A minibinder for ADP-ribosylation factor-like protein 3

The target is ADP-ribosylation factor-like protein 3: MGEAPKGLLSVMQKLKGSTELELRIVLLGLDNAGKTTLLKCLASEDVNTITPTQGFNIKSVASHGMKLNVWDIGGQRKIRPFWKKYLENTDLLVYVIDSADKKRFEETGLELSELTDEENLAGVPILIFANKQDLGTASPASEIAEGLNLHTYRDRVWQIQACSAVTGEGVQDGMNWICNNLVKKK

The starting binder is: SSEREKRFSRLAMKVLEEFQEDYDEIQEYIEKYNASDEIKRLAKEFYPDIQYLFELFLMGDEEEMEKLIKRLARLLEKIERLIEEEQ

Backbone model:
């Protein structure tokens, strides 16, 4: 009569691995950029059924024979210093920008620049969603790309995608880019 | 070592992913069926503990993580058993 395995590693061993290729996408961006709504769109889910009150969100999306684990950890200032811990093992970064919040473009540009300087993200593809394009005050994705100096990303695959998480426009184009670039990395 | 930290991080993130999927499935069950008050009560305990597990991961508190993972596993087993009894 044996006892159950002890310790953290033993408990984790009870979790069986999938035969599918599992990849991790980290969804970052400032608070109120629309990350939660975008996550639901990426997961093809009803926006009314999976909204936690606070904290982080994880959703699994099956696409192109892959299991994509999408992590939304919030963009609140107190959580940003902890982003380093889960940047390890990131296969692709999705960075979400509120295209209509011009007051915070400098702030979001600094956060993105710090992320691209992280060694844990070296060579990791980045998709930037220029979100909230349904708003009349939204800046075009080309102006955001210019303001972020994306052309300086020489040793990294990147794309900027105009989208609206609330209407769904542009979100599937972003998903297609994600899946195509995850496969190239593997 | 750096390799131990990377392996630990991968395993911890995997555990968080699995528990979150379990919670989502439980919520789908609750929404589709007239789940008992006991299942609803246990699900309300389950979600905050997943959030706290993430906080412990960020702090690197492996001992408390182990305790919380075992608690979450027991909660999940109890919820699954109750769901089977309702069906």
């Amino acid at each position: 009569m044996g006892e159950a395995p002890k310790g953290l590693l033993s408990v984790m061993q009870k979790l069986k691995g999938s035969t599918e290729l599992e990849l991790r996408i980290v969804l970052l961006g400032l608070d109120n950029a629309g990350k939660t709504t975008l996550l639901k769109c990426l997961a093809s889910e009803d926006v009314n059924t999976i909204t936690p009150t606070q904290g982080f969100n994880i959703k699994s999306v099956a696409s192109h024979g892959m299991k994509l684990n999408v992590w939304d950890i919030g963009g609140q200032r107190k959580i940003r210093p902890f982003w380093k811990k889960y940047l390890e093992n990131t296969d692709l970064l999705v960075y979400v920008i509120d295209s209509a919040d011009k007051k915070r473009f400098e702030e979001t540009g600094l956060e993105l620049s710090e992320l691209t300087d992280e060694e844990n993200l070296a060579g990791v593809p980045i998709l930037i969603f220029a979100n909230k394009q349904d708003l009349g005050t939204a800046s075009p994705a080309s102006e955001i790309a210019e303001g972020l100096n994306l052309h300086t990303y020489r040793d990294r695959v990147w794309q900027i995608q105009a989208c609206s998480a609330v209407t769904g426009e542009g979100v599937q184009d972003g998903m297609n880019w994600i899946c195509n670039n995850l496969v190239k990395k593997k | 070592s750096s390799e131990r930290e990377k392996r630990f991080s991968r395993l911890a993130m995997k555990v968080l992913e699995e528990f979150q999927e379990d919670y989502d499935e439980i919520q789908e069950y609750i929404e589709k069926y007239n789940a008992s008050d006991e299942i609803k009560r246990l699900a309300k305990e389950f979600y905050p503990d997943i959030q706290y597990l993430f906080e412990l991961f960020l702090m690197g508190d492996e001992e408390e993580m182990e305790k919380l993972i075992k608690r979450l596993a027991r909660l999940l087993e109890k919820i699954e058993r109750l769901i089977e009894e309702e069906q």

Every structure and outcome here is a computed prediction, with nothing measured in a laboratory.

The first step changes binder Ser9 to Trp and Gln51 to Leu. Ser9 grazes target Lys85, Glu88 and Asn89, while Gln51 lies against target Phe56 and hydrogen-bonds to its backbone. How does the variant fare against its parent sequence, the starting binder? It is predicted to fare worse, with no reliable placement. Leucine cannot make that hydrogen bond, though either change could be responsible.

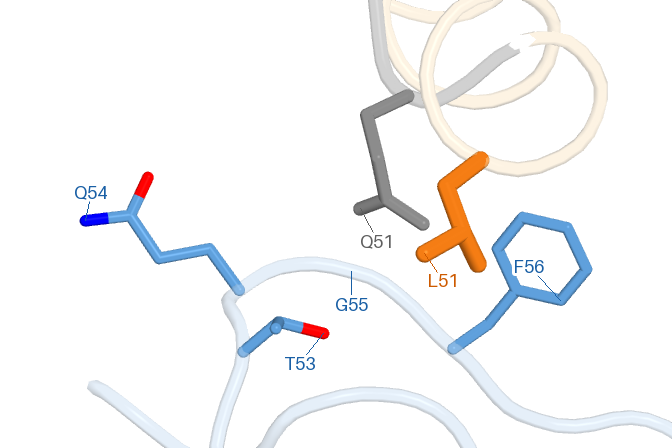
Binder Gln51 to Leu beside target Gly55 and Phe56, with the old side chain gray, the new one orange and target residues blue. Throughout, dashed lines are the polar contacts of just the one model drawn; the text counts only contacts that most of the models share.

Binder Phe57 brushes target Lys85, and binder Glu66 touches target Gly7 and Leu8, hydrogen-bonding to the glycine's backbone. Will Phe57 to Ile with Glu66 to Met let the binder engage more strongly? No, far less strongly, the prediction says. No dependable pose emerges, so the cause stays open.

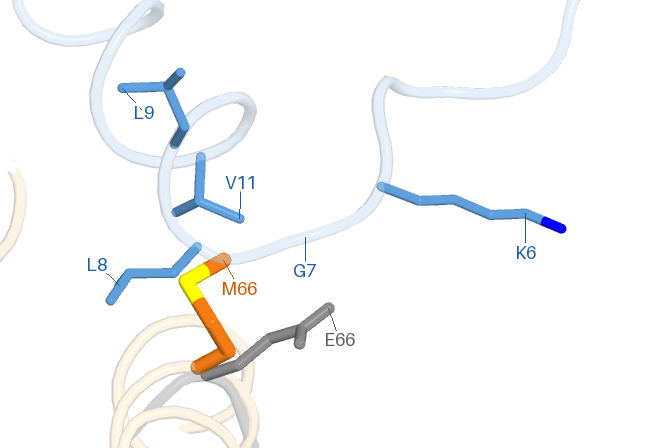
Binder Glu66 to Met near target Gly7 and Leu8, overlaid on the parent's pose.

Binder Lys6 skims target Glu88, and binder Lys70 rests on target Val11. Does Lys6 to Tyr with Lys70 to Met favor or disfavor binding? It disfavors predicted binding. The placement is uncertain, and the modest original contacts do not explain the loss.

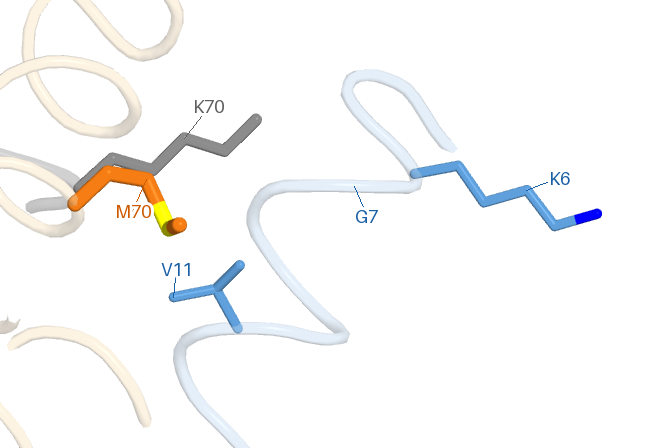
Binder Lys70 to Met near target Gly7 and Val11.

Binder Phe54 sits among target Phe56, Trp71, Ile73 and Tyr86. True or false: Phe54 to Met, with Lys70 to Leu beside target Val11, makes a weaker binder? True, it is modelled as weaker, without a settled pose. An aromatic ring may suit this largely aromatic patch better, but neither change is isolated.

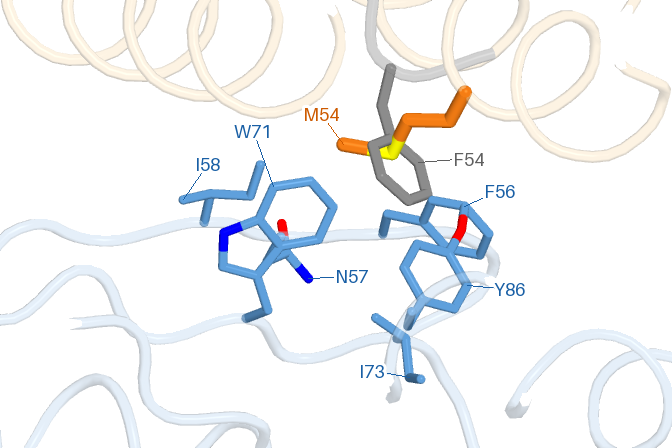
Binder Phe54 to Met among target Phe56, Trp71 and Tyr86.

Binder Phe8 touches target Leu8. Binder Glu17 meets target Ile58, Asn69 and Trp71, hydrogen-bonds to that tryptophan and forms a salt bridge with target Arg24. Is binding diminished by Phe8 to Asn with Glu17 to Gln? Yes, predicted binding is diminished, and the pose is unreliable. Losing either the ring or the charge could account for it.

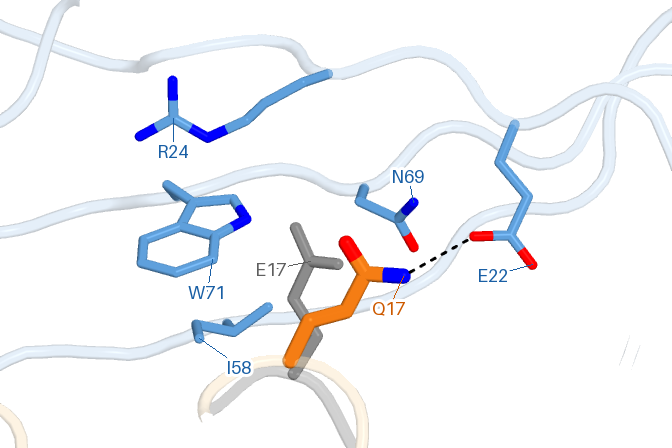
Binder Glu17 to Gln near target Arg24, Asn69 and Trp71.

Binder Leu16 leans on target Trp71, and binder Gln20 on target Ile58. Where does Leu16 to Trp with Gln20 to Asp land relative to the parent sequence? Far below it in the prediction, with no trustworthy placement. Crowding, or a charge beside a nonpolar side chain, may be to blame.

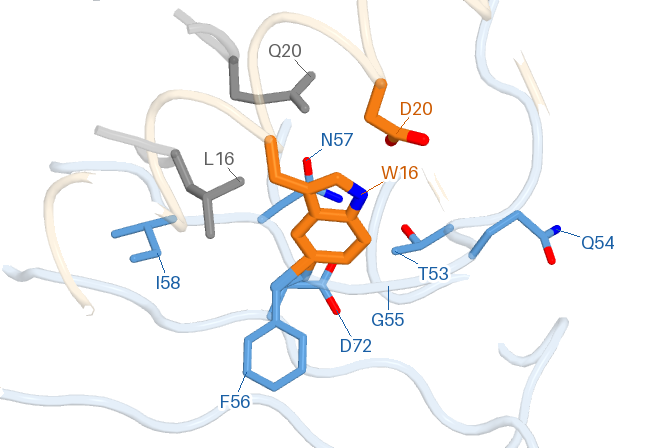
Binder Leu16 to Trp and Gln20 to Asp near target Phe56, Asn57 and Ile58.

Binder Met13 contacts target Arg24, Trp71 and Tyr86. How does Met13 to Phe fare when joined by Glu17 to Gln, beside the same tryptophan? It is predicted to fare worse, and its contacts are unresolved. Both variants carrying Gln17 have lost ground, which casts suspicion on that change without isolating it.

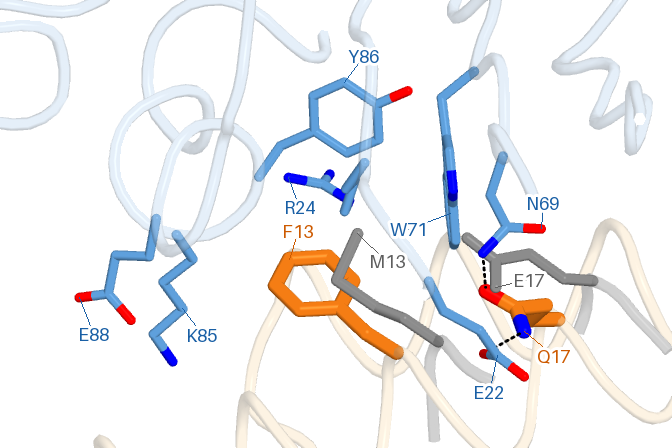
Binder Met13 to Phe and Glu17 to Gln near target Arg24, Trp71 and Tyr86.

Binder Glu17 and Gln51 hydrogen-bond to target Trp71 and Phe56, respectively. Will Glu17 to Asn with Gln51 to Asn strengthen engagement? No, weaker engagement is expected. No clear pose appears, but the shorter side chains may fall short of their partners.

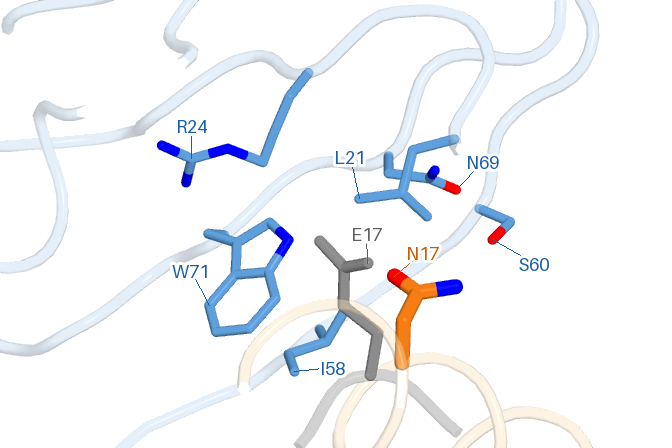
Binder Glu17 to Asn near target Arg24, Ile58 and Trp71.

Binder Glu31 has no lasting target contact, while binder Ile69 touches target Val11. Does Glu31 to Asn with Ile69 to Ser favor binding? It does in the prediction, and this variant becomes the parent sequence. Asn31 still lacks a steady partner, and Ser69 still touches the valine. The pose shifts, with binder Leu11 gaining target Leu8 and binder Val15 losing target Leu15. That reseating may explain the gain, though neither change can claim it alone.

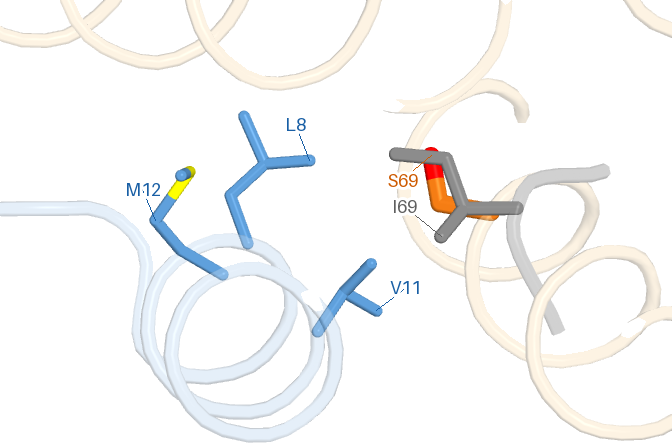
Binder Ile69 to Ser near target Leu8, Val11 and Met12.

Binder Phe57 now lies against target Tyr86 and makes a backbone hydrogen bond to target Lys85. True or false: Phe57 to Trp weakens the binder? False; predicted binding barely shifts, and the parent sequence stays. The larger ring contacts target Trp71, Lys85 and Tyr86, so wider contact need not bring a gain.

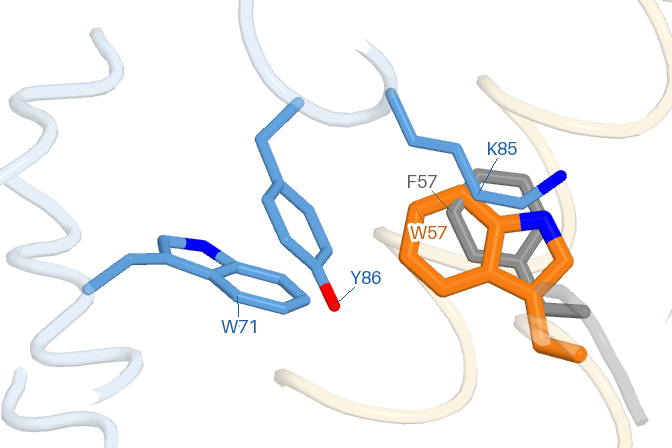
Binder Phe57 to Trp beside target Trp71, Lys85 and Tyr86.

Binder Phe19 covers target Val11 and Leu15, and binder Asp24 forms a salt bridge with target Lys59. Do Phe19 to Asn and Asp24 to Asn diminish binding? Yes, computed binding falls sharply, leaving no credible pose. The loss could reflect the missing hydrophobic contact, the missing charge pair, or both.

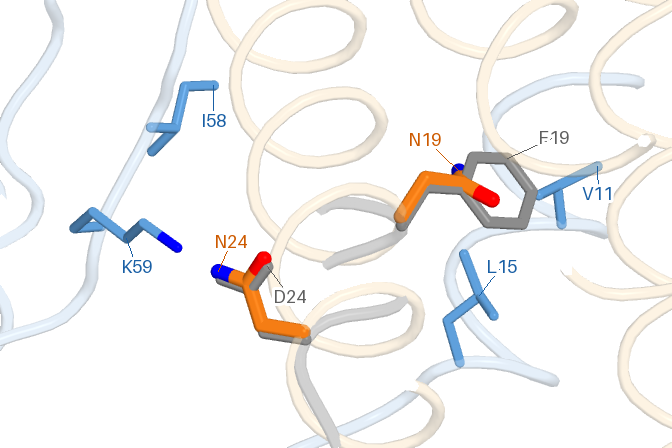
Binder Phe19 to Asn and Asp24 to Asn, overlaid on the parent's pose, with target Val11, Leu15 and Lys59.

Binder Glu17 still engages target Arg24 and Trp71, while binder Ala73 only just reaches target Val11. Where does Glu17 to His with Ala73 to Met land? Far below the parent sequence in the prediction, with its placement in doubt. This fits a preference for glutamate at binder position 17, although methionine's bulk could also interfere.

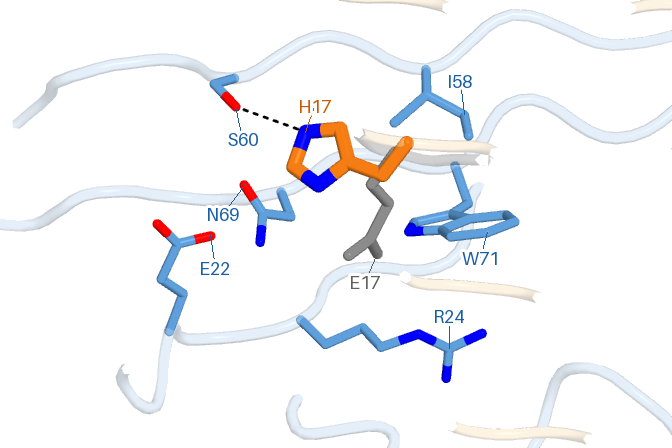
Binder Glu17 to His near target Arg24, Asn69 and Trp71.

Binder Met13 now touches target Arg24, Trp71, Tyr86 and Asn89. How does Met13 to Gln fare? Far better, by prediction, and it is carried forward. Gln13 stays against target Arg24 and Trp71 while hydrogen-bonding to target Asn89 and the backbone of Glu88. An amide of similar length probably satisfies polar groups that methionine could not. Binder Ser9 and Gln20 also gain hydrogen bonds to target Glu88 and Asn57, respectively, while binder Glu17 loses its salt bridge, which therefore seems dispensable.

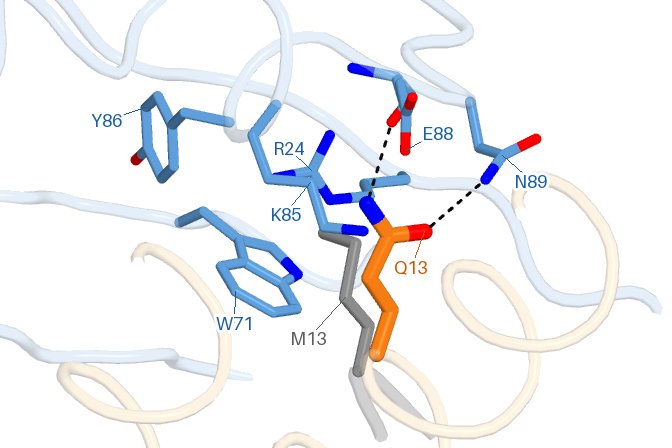
Binder Met13 to Gln among target Arg24, Trp71, Glu88 and Asn89.

Binder Glu18 touches target Met12 and Leu15, close to the like charge of target Glu22, and binder Phe57 rests on target Lys85. Will Glu18 to Tyr with Phe57 to Trp strengthen engagement? Yes, it is modelled as stronger, and both changes join the parent sequence. Tyr18 contacts target Met12, Leu15 and Gly17, and hydrogen-bonds to target Glu22 and the Ser18 backbone. Trp57 again meets target Trp71, Lys85 and Tyr86, while binder Gln20 loses its hydrogen bond. Since Trp57 alone made little difference in an earlier parent, the likelier cause is tyrosine replacing repulsion with hydrogen bonding.

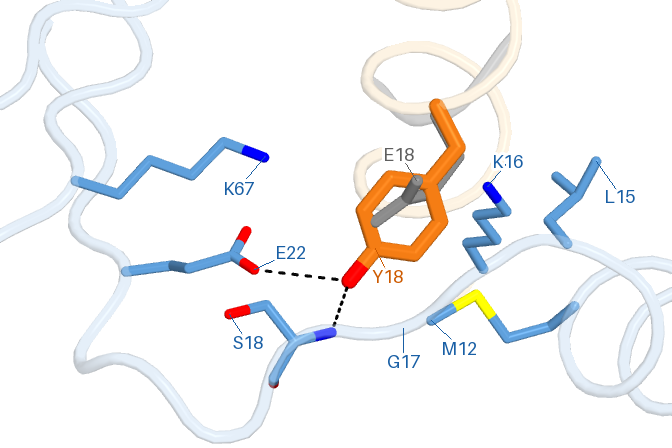
Binder Glu18 to Tyr near target Met12, Leu15, Ser18 and Glu22.

Binder Leu11 nestles against target Leu8 and Met12, and binder Gln51 meets target Gly55 and Phe56. Does Leu11 to Val with Gln51 to Leu favor or disfavor binding? It disfavors predicted binding. Val11 keeps the same partners, but Leu51 loses the glycine contact and the backbone hydrogen bond, and binder Ile50 parts from target Phe56. As in the first step, losing glutamine is a plausible but unisolated cause.

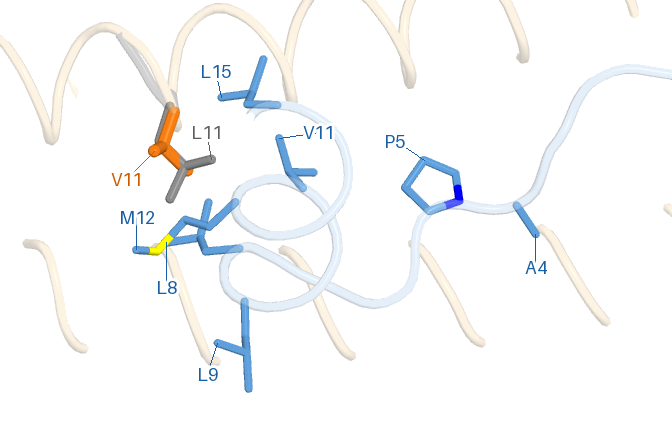
Binder Leu11 to Val near target Leu8 and Met12.

Binder Gln20 touches target Ile58, and binder Lys70 now only grazes target Gly7 and Val11. True or false: Gln20 to Ser with Lys70 to Tyr weakens binding? False; expected binding hardly moves, and neither change is kept. Ser20 retains its partner, while Tyr70 reaches target Ala4 and Pro5 without evident benefit.

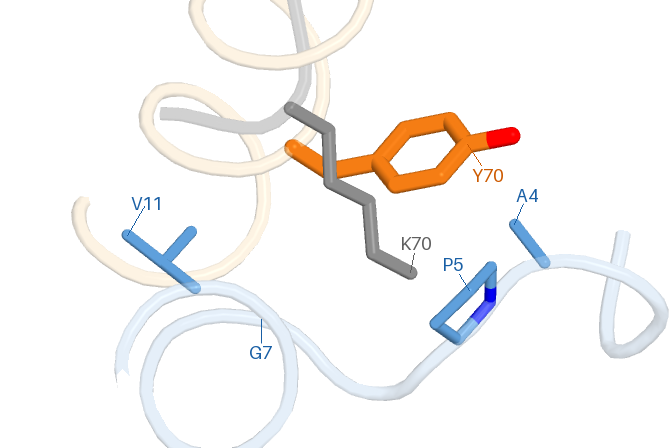
Binder Lys70 to Tyr near target Ala4 and Pro5.

Is binding diminished by binder Gln20 to Ser alone, beside target Ile58? No, predicted binding is about the same, and the parent sequence stands. Serine keeps the contact, and binder Glu5 gains a salt bridge with target Lys85. Glutamine's extra length seems unnecessary here.

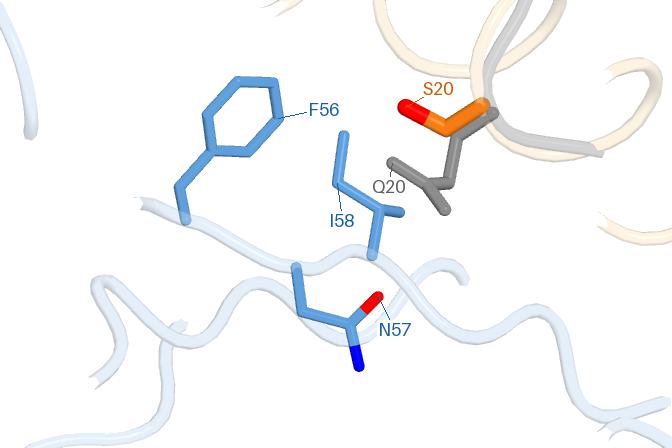
Binder Gln20 to Ser near target Phe56, Asn57 and Ile58.

Binder Arg7 lightly brushes target Gly2. Where does Arg7 to Glu land when paired with Gln20 to Ser beside target Ile58? On par with the parent sequence in the prediction, so neither is adopted. Ser20 holds its contact and Glu7 has no steady partner, suggesting that this charge is too peripheral to matter much.

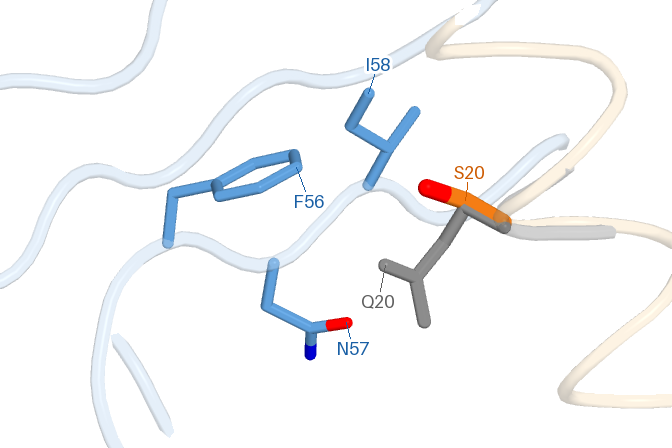
Binder Gln20 to Ser beside target Asn57 and Ile58.

The best design overall carries Met13 to Gln, Glu18 to Tyr, Glu31 to Asn, Phe57 to Trp and Ile69 to Ser. It is predicted to fare far better than the start, with a confidently modelled interface: SSEREKRFSRLAQKVLEYFQEDYDEIQEYINKYNASDEIKRLAKEFYPDIQYLFELWLMGDEEEMEKLSKRLARLLEKIERLIEEEQ

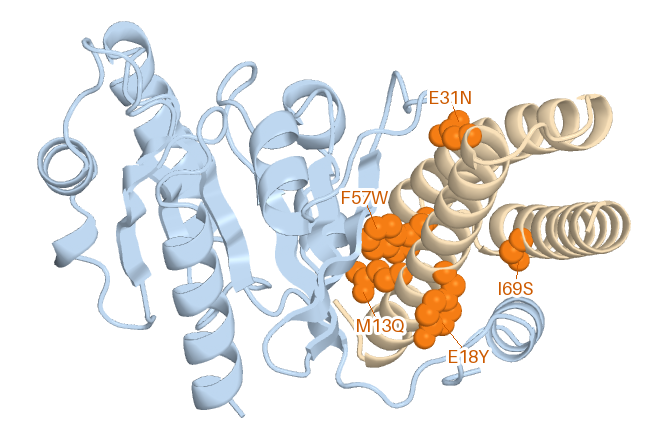
The final complex, with the target pale blue, the binder pale orange and the changed side chains as orange spheres.

What, then, does this target want? The predictions favor hydrophobic cover for two surfaces. Binder Leu16, Phe54 and Leu58, with Phe or Trp at 57, meet the patch around target Phe56, Trp71 and Tyr86. Binder Phe8, Leu11, Val15 and Phe19 meet the target helix running from Leu8 to Leu15.

Around these, the predictions favor well-placed polar groups, most clearly binder Gln13 facing target Glu88 and Asn89, and probably binder Tyr18 facing target Glu22. Evidence from paired changes also supports keeping binder Glu17, Asp24, Gln51 and Glu66, while positions 7 and 20 tolerate Glu and Ser, respectively. With the same caution about paired changes, the predictions discourage removing the binder's interface aromatics, combining bulk at 16 with an acid at 20, and leaving a negative charge at 18.